The target is a VRR-NUC domain-containing protein from Rhodobacterales. The site the binder covers spans several strands, the loops around them and one face of a helix, with aromatic and aliphatic side chains in the middle and charged ones toward the edges.

Target sequence: MTNKKGNPEADIQRPIVKDLRRLLLPPFYVHHSANEVRAGGEQARRRQAILLGMGIHTGFSDLLVAQRLPIWERPLLLYMEVKTETGCLTPAEIEFRDLVELMGWPFVIVRSSVDALEAVTAHGFATRMKRAL

Starting design, a helical minibinder of 78 residues: MSRRRRRLERKAMDFFDRRVLRFIREGRTPDPAIFAELQEILEELSGGDPDDELRFFVEFQQVLFAAFLERRRRRRRR

Predicted complex (target, then binder):
Amino acid sequence: MTNKKGNPEADIQRPIVKDLRRLLLPPFYVHHSANEVRAGGEQARRRQAILLGMGIHTGFSDLLVAQRLPIWERPLLLYMEVKTETGCLTPAEIEFRDLVELMGWPFVIVRSSVDALEAVTAHGFATRMKRAL
Amino acid sequence: MSRRRRRLERKAMDFFDRRVLRFIREGRTPDPAIFAELQEILEELSGGDPDDELRFFVEFQQVLFAAFLERRRRRRRR
Repeated sequence: MTNKKGNPEADIQRPIVKDLRRLLLPPFYVHHSANEVRAGGEQARRRQAILLGMGIHTGFSDLLVAQRLPIWERPLLLYMEVKTETGCLTPAEIEFRDLVELMGWPFVIVRSSVDALEAVTAHGFATRMKRAL
Repeated sequence: MSRRRRRLERKAMDFFDRRVLRFIREGRTPDPAIFAELQEILEELSGGDPDDELRFFVEFQQVLFAAFLERRRRRRRR
């Protein structure tokens, strides 16, 4: 009963999503599986149902971070898998990573908000972070 | 939204099925021009709202990858 609230990956993921949404410059989108249905239209719900049906067995990463500043020709995408300190990619997740990288998009494993923020910075995302000089 | 919005969404899915799935079936890297064409359709659907455009682009990428993984699994079983 109470151990449901102790999901260790969810406890790591929640601060990551919060920090990314606070620090990324718009326009950005942080997609995560626990928050997949947000659109108000009937068509958006149908697309989400298709994705859920297909994604149950695909090993999709826990997070997808996207950003597109007005002057960029294409969006930046970064696929993030959230793992505990000892967590490893499953075979399905390895297959997903290989597809993502084949398509030319980066895939990272993150274990903290620091990991996630370093990853978006390293991949050219624009953030509100100020570094101590 | 209206019947007009539904028609535009159907056009986007038809484009995906006709143009994008071929590259997935063949296991090739998609031509970047295909993403530009999809982006234009998604901009029309979103009404030019940058946040909606990005969200729709991400959602269609998820459909793309799910379709490709599903096809690779079926081929492996044979």

Every structure and outcome here is a computational prediction, with no experiment behind it. In each round, a script mutates the best design so far, called the reference, and the variant is compared with it.

At the start, the binder's third helix makes most of the contacts. Its early turns, including L54, F57 and V58, lie on the target's strands. Farther along, binder F65, F68 and L69 meet the target helix that carries F96 and L99. Binder E53, E59 and R76 form salt bridges with target R68, R47 and E95, respectively.

Round 1 makes the mutation L54->A, early in the third helix, where the leucine rests against target F28, Y29, A66 and Q67. The change is predicted to be harmful. The variant cannot be placed reliably on the target, so it has no new contacts to inspect. Alanine buries much less nonpolar surface than leucine, and the starting interface may have too little support elsewhere to absorb the loss.

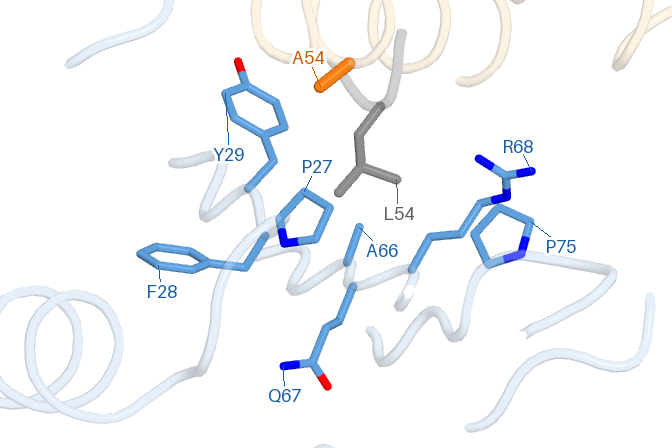
L54->A overlaid on the reference pose near target F28, Y29, A66 and Q67, with the old side chain gray, the new one orange and target residues blue. The close-ups each come from a single predicted structure, whose polar contacts are dashed; the text goes by what most predictions agree on, which may be fewer bonds.

Round 2 moves to the far end of that helix with R73->N, replacing an arginine that touches target T58. Predicted affinity stays about level. The asparagine only grazes target H57, the binder shifts, and binder F35 picks up target W105. The arginine's contact seems to be replaceable, but with no gain the reference stays as it is.

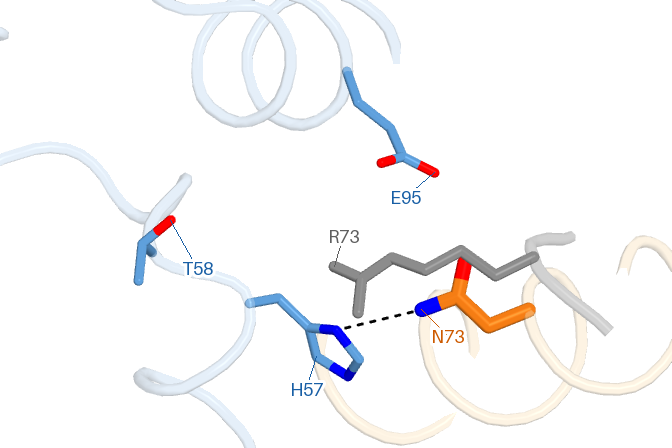
R73->N beside target H57, T58 and E95.

Round 3 tries R73->K, which keeps a positive charge on the residue next to target T58. This is predicted to be harmless. Lysine also just brushes target H57, while binder E59 settles against target R47 and binder F65 reaches target W105. Since a neutral and a charged replacement fare alike, charge here probably matters little in this design.

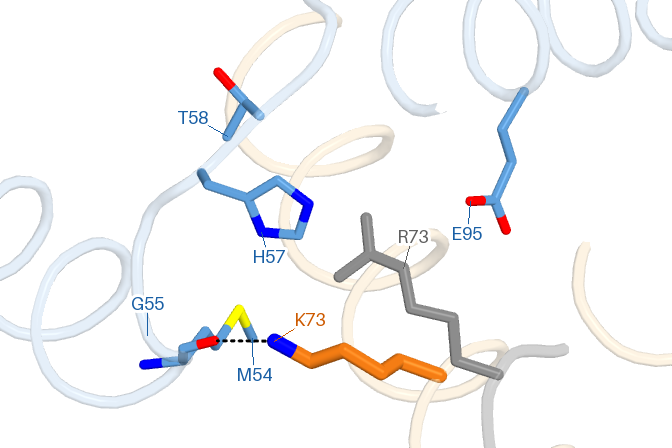
R73->K with target M54, G55, H57, T58 and E95.

Round 4 combines E59->Y/A66->M/R73->L along the third helix. In the reference, the glutamate pairs with target R47, the alanine touches target F60 and the arginine meets target T58. Together they are expected to hurt, and no dependable binding arrangement emerges. Extra bulk at binder position 59 or 66 could disturb how the helix sits, but the effect cannot be assigned to one mutation.

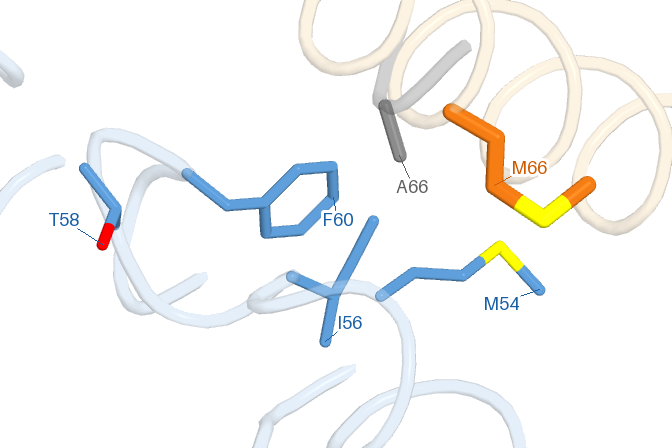
A66->M, one of the three mutations, near target M54, I56, T58 and F60.

Round 5 changes the same helix with L54->E/R55->K/F65->L. Binder L54 sits by target F28 and A66, binder R55 lies on target Y29, and binder F65 nestles among target F60, Y79, F96, L99, V100 and M103. Predicted affinity falls, and the binder's position becomes uncertain. Putting a carboxylate against a largely nonpolar patch is a plausible cost, though the other two changes may contribute.

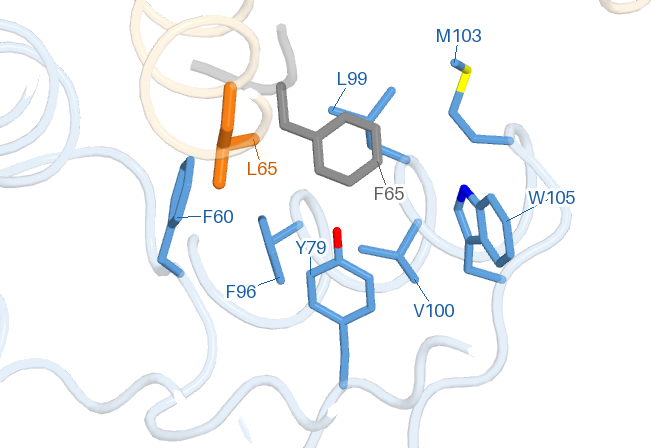
F65->L overlaid on the reference pose among target F60, Y79, F96, L99, V100 and M103.

In round 6, P30->K replaces a proline in the loop between the binder's first two helices, where it touches target M103. The mutation is expected to make little difference. Lysine skims target E101 and L102, binder T29 gains a hydrogen bond to the backbone of target L102, and binder F35 meets target W105. Meanwhile, binder E9 and R73 let go of target Q43 and T58, so gains and losses may cancel.

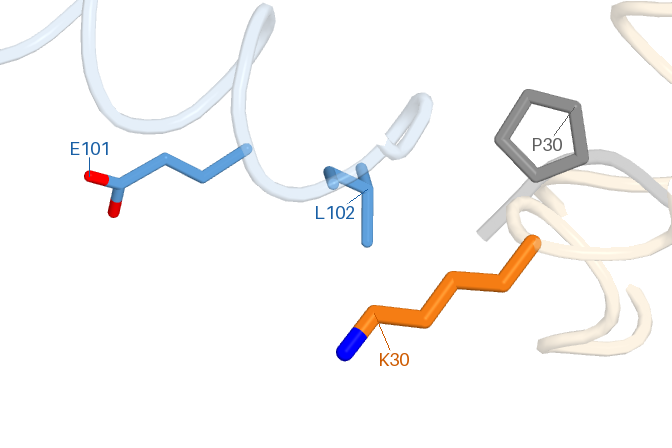
P30->K near target E101 and L102, with the old binder overlaid on the new pose.

Round 7 makes Q62->M in the middle of the third helix, where the glutamine lies against target F60. This one is expected to hurt. No convincing complex is modelled. Methionine is about as long as glutamine but lacks its amide, which suggests that the polar tip matters even beside an aromatic ring.

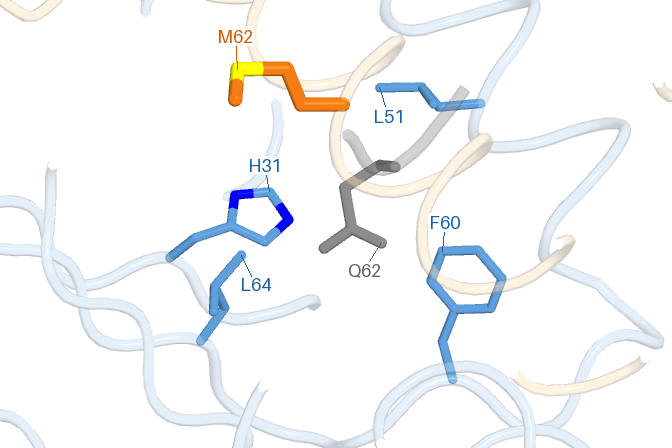
Q62->M overlaid on the reference pose near target H31, L51, F60 and L64.

Round 8 reverses a charge with E59->K, at the third-helix glutamate that pairs with target R47. Predicted affinity holds steady. The lysine finds no lasting partner, and binder E9 loses target Q43. Exposed salt bridges often add little because water competes for both charges, and this may be such a case.

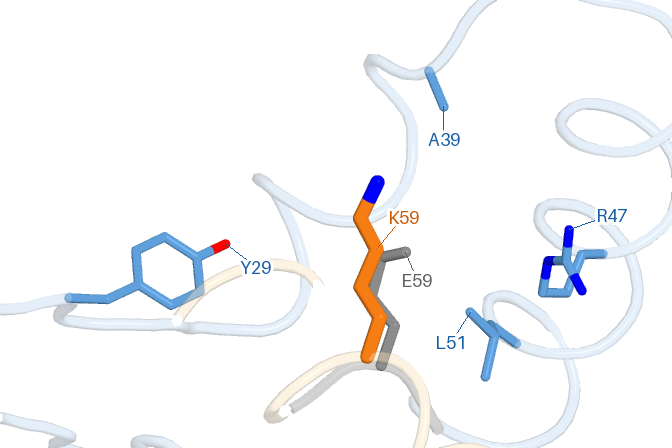
E59->K with target Y29, A39, R47 and L51.

Round 9 introduces A66->R, lengthening a small third-helix side chain that touches target F60. The swap is predicted to be harmless. Arginine keeps that contact and extends to target L51, while binder E9 again leaves target Q43. There appears to be room for a long, flexible side chain, but little reward for filling it.

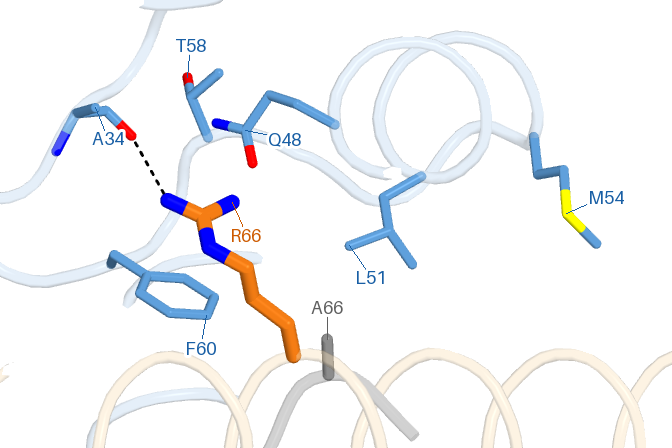
A66->R among target L51, M54, T58 and F60.

Round 10 adds a hydroxyl through F56->Y, at a third-helix residue that only grazes target R47. Predicted affinity hardly moves. The tyrosine makes no consistent contact with the target. Binder F35 and F65 gain target W105, while binder V63 and R73 lose target L51 and T58. Position 56 is probably too peripheral for so small a change to count.

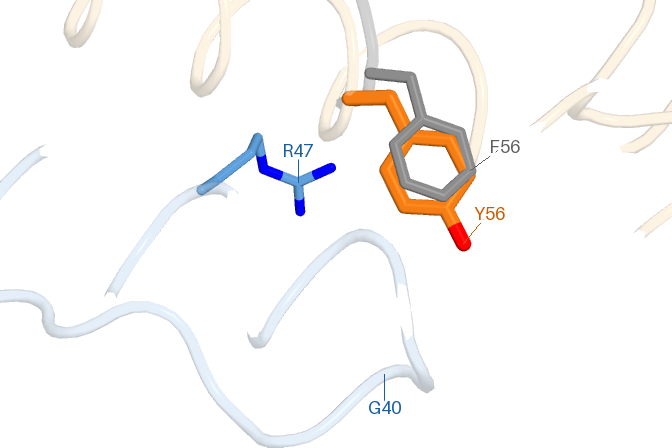
F56->Y near target G40 and R47.

Round 11 returns to the binder glutamine beside target F60 with Q62->L. The mutation is predicted to be harmful, and the variant has no trustworthy placement. Both a flexible and a branched hydrophobic replacement have now done worse, strengthening the inference that this spot favors a side chain able to form hydrogen bonds.

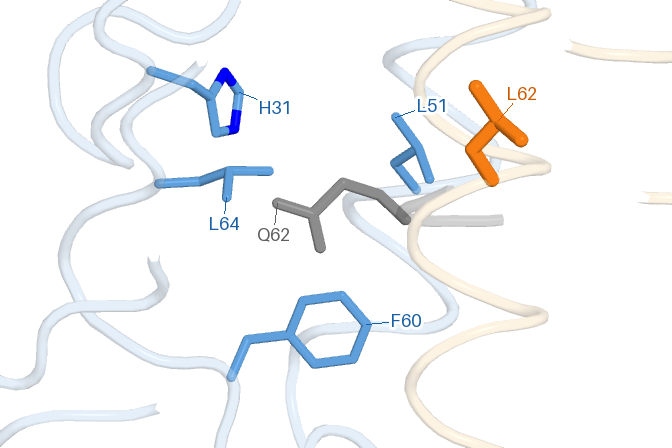
Q62->L overlaid on the reference pose beside target H31, L51, F60 and L64.

Round 12 changes its neighbor with Q61->M, where the glutamine rests on target L77. This is expected to neither help nor hurt. Methionine contacts target W105 instead, and the binder shifts. Binder F35 gains target R74 and W105 and binder L54 gains target P27, but binder E9, V63 and R73 lose their partners. The amide at 61 seems more dispensable than the one at 62.

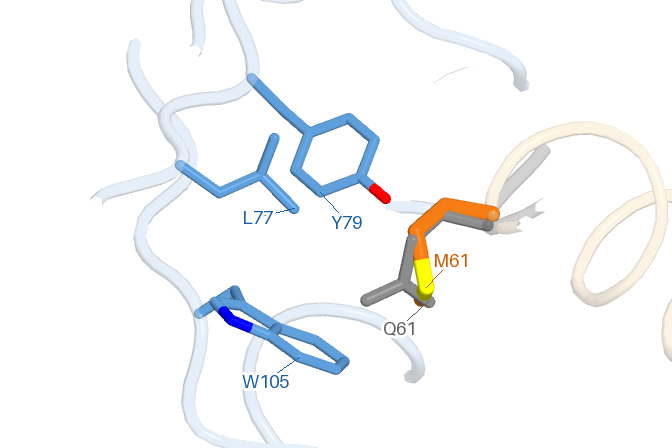
Q61->M with target L77, Y79 and W105.

In round 13, E59->Q neutralizes the binder's side of the salt bridge to target R47. Predicted affinity is essentially unchanged. The glutamine has no stable contact, binder F35 and E53 settle against target W105 and R68, and binder E9 loses target Q43. With both reversal and removal of the charge tolerated, this bridge looks unimportant. The starting design is still the reference.

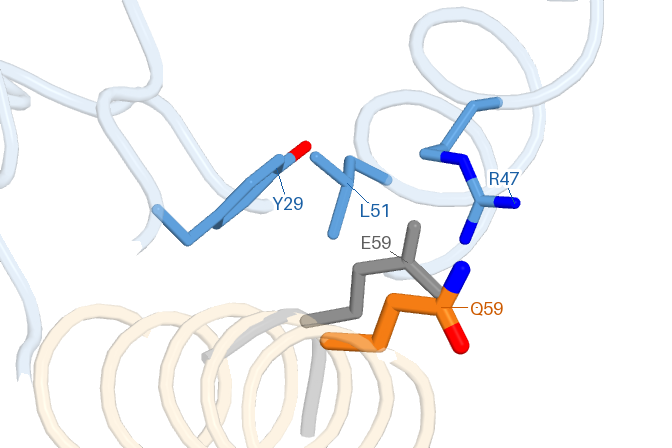
E59->Q near target Y29, R47 and L51.

Round 14 makes D51->Q near the beginning of the third helix, where the aspartate has only glancing contact with target P27 and F28. Predicted affinity rises, and the variant becomes the reference. The glutamine forms a hydrogen bond to the backbone of target F28. Its extra reach is a likely reason, along with an amide that can donate as well as accept hydrogen bonds and is easier to pull out of water than a charge.

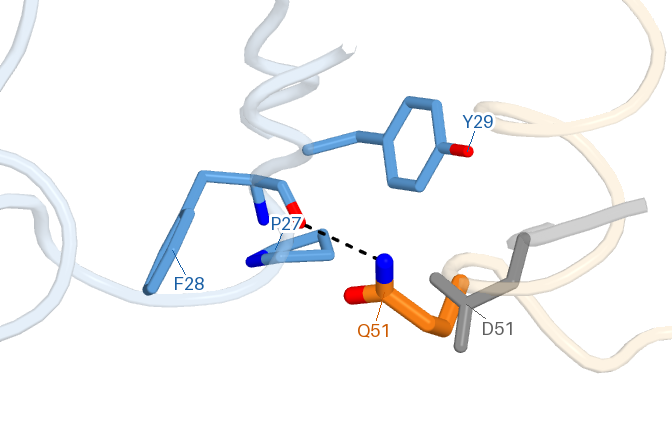
D51->Q beside target P27, F28 and Y29.

Round 15 adds F65->M to that design. In the current reference, this third-helix ring touches target Y79, F96, L99, V100 and M103. The mutation is predicted to be helpful and is carried forward with D51->Q.

Methionine keeps target F96, L99 and V100, adds target F60, and gives up target Y79 and M103. Binder Q61 and Q62 now both hydrogen-bond to target Y79, and binder Q62 also touches target L64, although binder V63 loses target L51. A slimmer, flexible side chain may fill the hydrophobic patch while letting polar partners reach the tyrosine's hydroxyl.

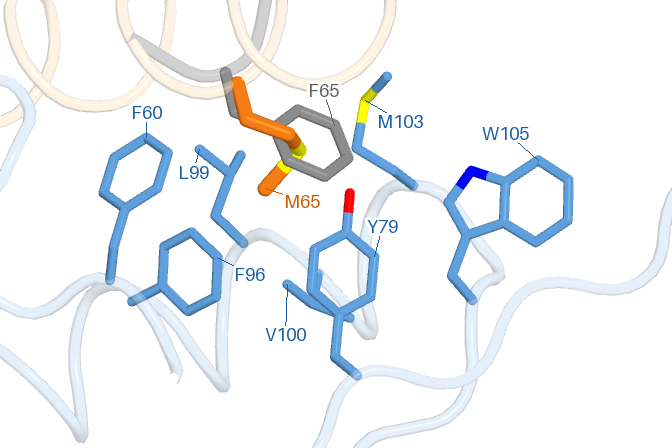
F65->M among target F60, Y79, F96, L99, V100 and M103.

Round 16 tests R55->K alone, at the third-helix arginine lying on target Y29. It is predicted to be harmless, and the reference is unchanged. Lysine lies on the same ring, presumably because either long, positively charged side chain suits an aromatic surface.

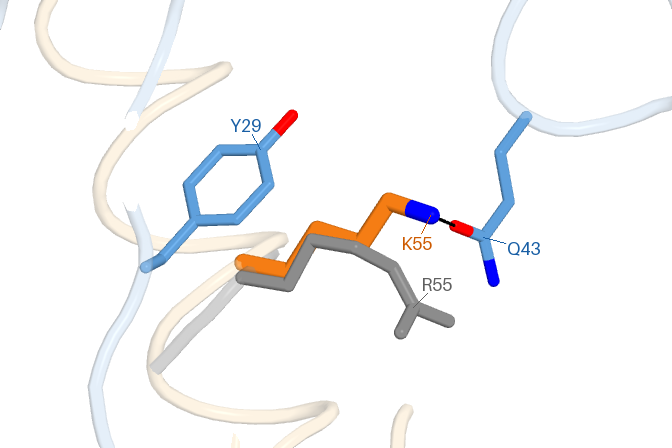
R55->K with target Y29 and Q43.

Round 17 combines Q39->D/L54->A/Q61->A. Binder Q39, in the second helix, only brushes target R68 and E73. In the third helix, binder L54 contacts target F28, Y29, A66 and Q67, while binder Q61 touches target L77 and hydrogen-bonds to target Y79. Predicted affinity rises sharply, and all three mutations enter the reference.

The binder shifts, and its new aspartate forms a salt bridge with target R74. Binder A54 retains target F28, A66 and Q67, and binder A61 sits against target W105. Elsewhere, binder T29 hydrogen-bonds to the backbone of target L102, and binder F35 and P50 gain target W105 and R68. In exchange, binder Q62, A66 and L69 lose target H31, F60 and F96, respectively.

One reading is that two smaller side chains let the helix reseat while the salt bridge secures the neighboring helix, but no mutation can take the credit alone. L54->A by itself is predicted to be harmful in round 1, so a mutation that costs something in one setting can still belong to a much better combination.

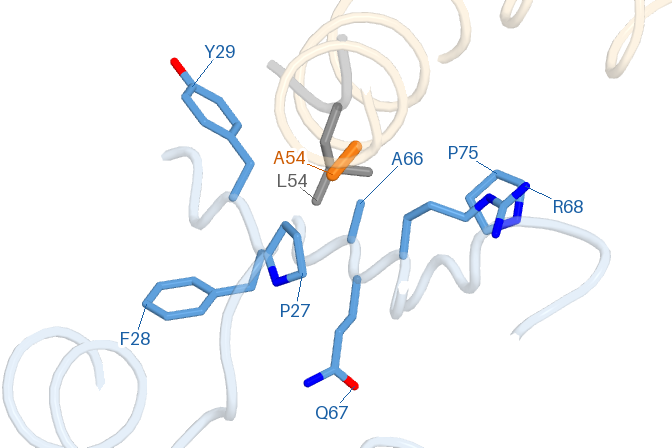
L54->A, one of the three mutations, near target F28, Y29, A66 and Q67.

Round 18 makes P50->L at the head of the third helix, where the proline fits against target P27, R68 and P70. The change is expected to hurt badly, leaving no reliable model of the complex. Proline is compact and well suited to the first turn of a helix. Leucine may both crowd the target's loops and loosen the binder's local backbone.

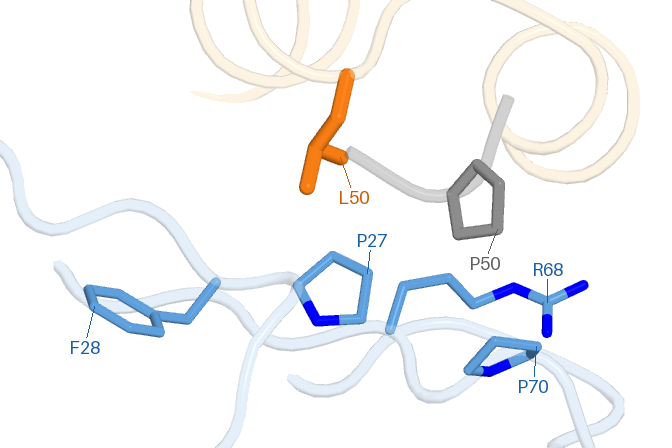
P50->L overlaid on the reference pose near target P27, F28, R68 and P70.

Round 19 repeats R55->K in the reseated binder, whose arginine still lies on target Y29. Predicted affinity remains about the same, so the mutation is not kept. Lysine preserves the ring contact, binder E70 touches target I56, and binder R73 hydrogen-bonds to that residue's backbone. Why these extra contacts bring no gain is unclear.

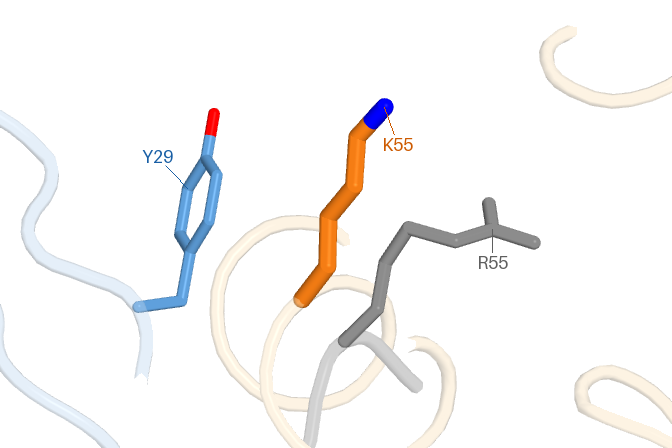
R55->K beside target Y29.

The best design is the one from round 17, carrying Q39->D/D51->Q/L54->A/Q61->A/F65->M. Its predicted affinity is far above that of the starting design, and its interface is modelled with confidence.

Final sequence: MSRRRRRLERKAMDFFDRRVLRFIREGRTPDPAIFAELDEILEELSGGDPQDEARFFVEFAQVLMAAFLERRRRRRRR

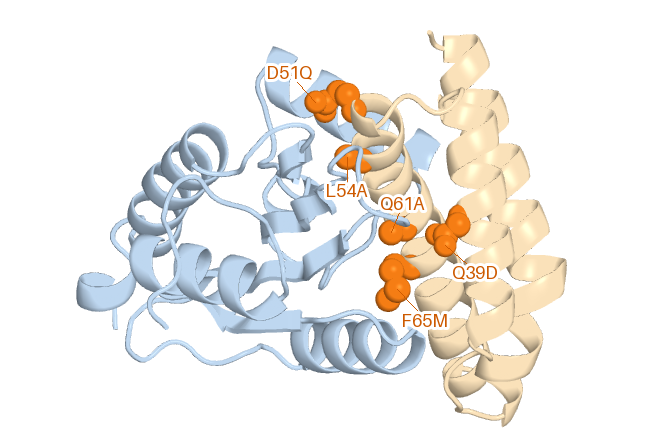
The whole final complex, with the target pale blue, the binder pale orange and side chains that differ from the start as orange spheres.

Against this target, the predictions favor a long helix with a hydrophobic face and a few well-placed polar groups. Binder F57 and V58 cover the target's strands, while binder M65, F68 and L69 cover the helix around target L99, with methionine preferred to phenylalanine at 65. Binder F35 and A61 gather around target W105. Several of these positions are never mutated, so their roles rest on modelled contacts alone. Proline is favored at binder position 50, and glutamine at both 51 and 62, where it hydrogen-bonds to the backbone of target F28 and to target Y79, respectively. An aspartate at binder position 39, facing target R74, is favored as a package with alanines at 54 and 61.

The predictions argue against leucine at binder position 50, against methionine or leucine at 62, and against trimming 54 to alanine on its own in the starting design. They show little preference among the single mutations tried at binder positions 30, 55, 56, 59, 66 and 73. What they favor most is a snug fit along the central helix, with polar side chains where the target offers them a partner.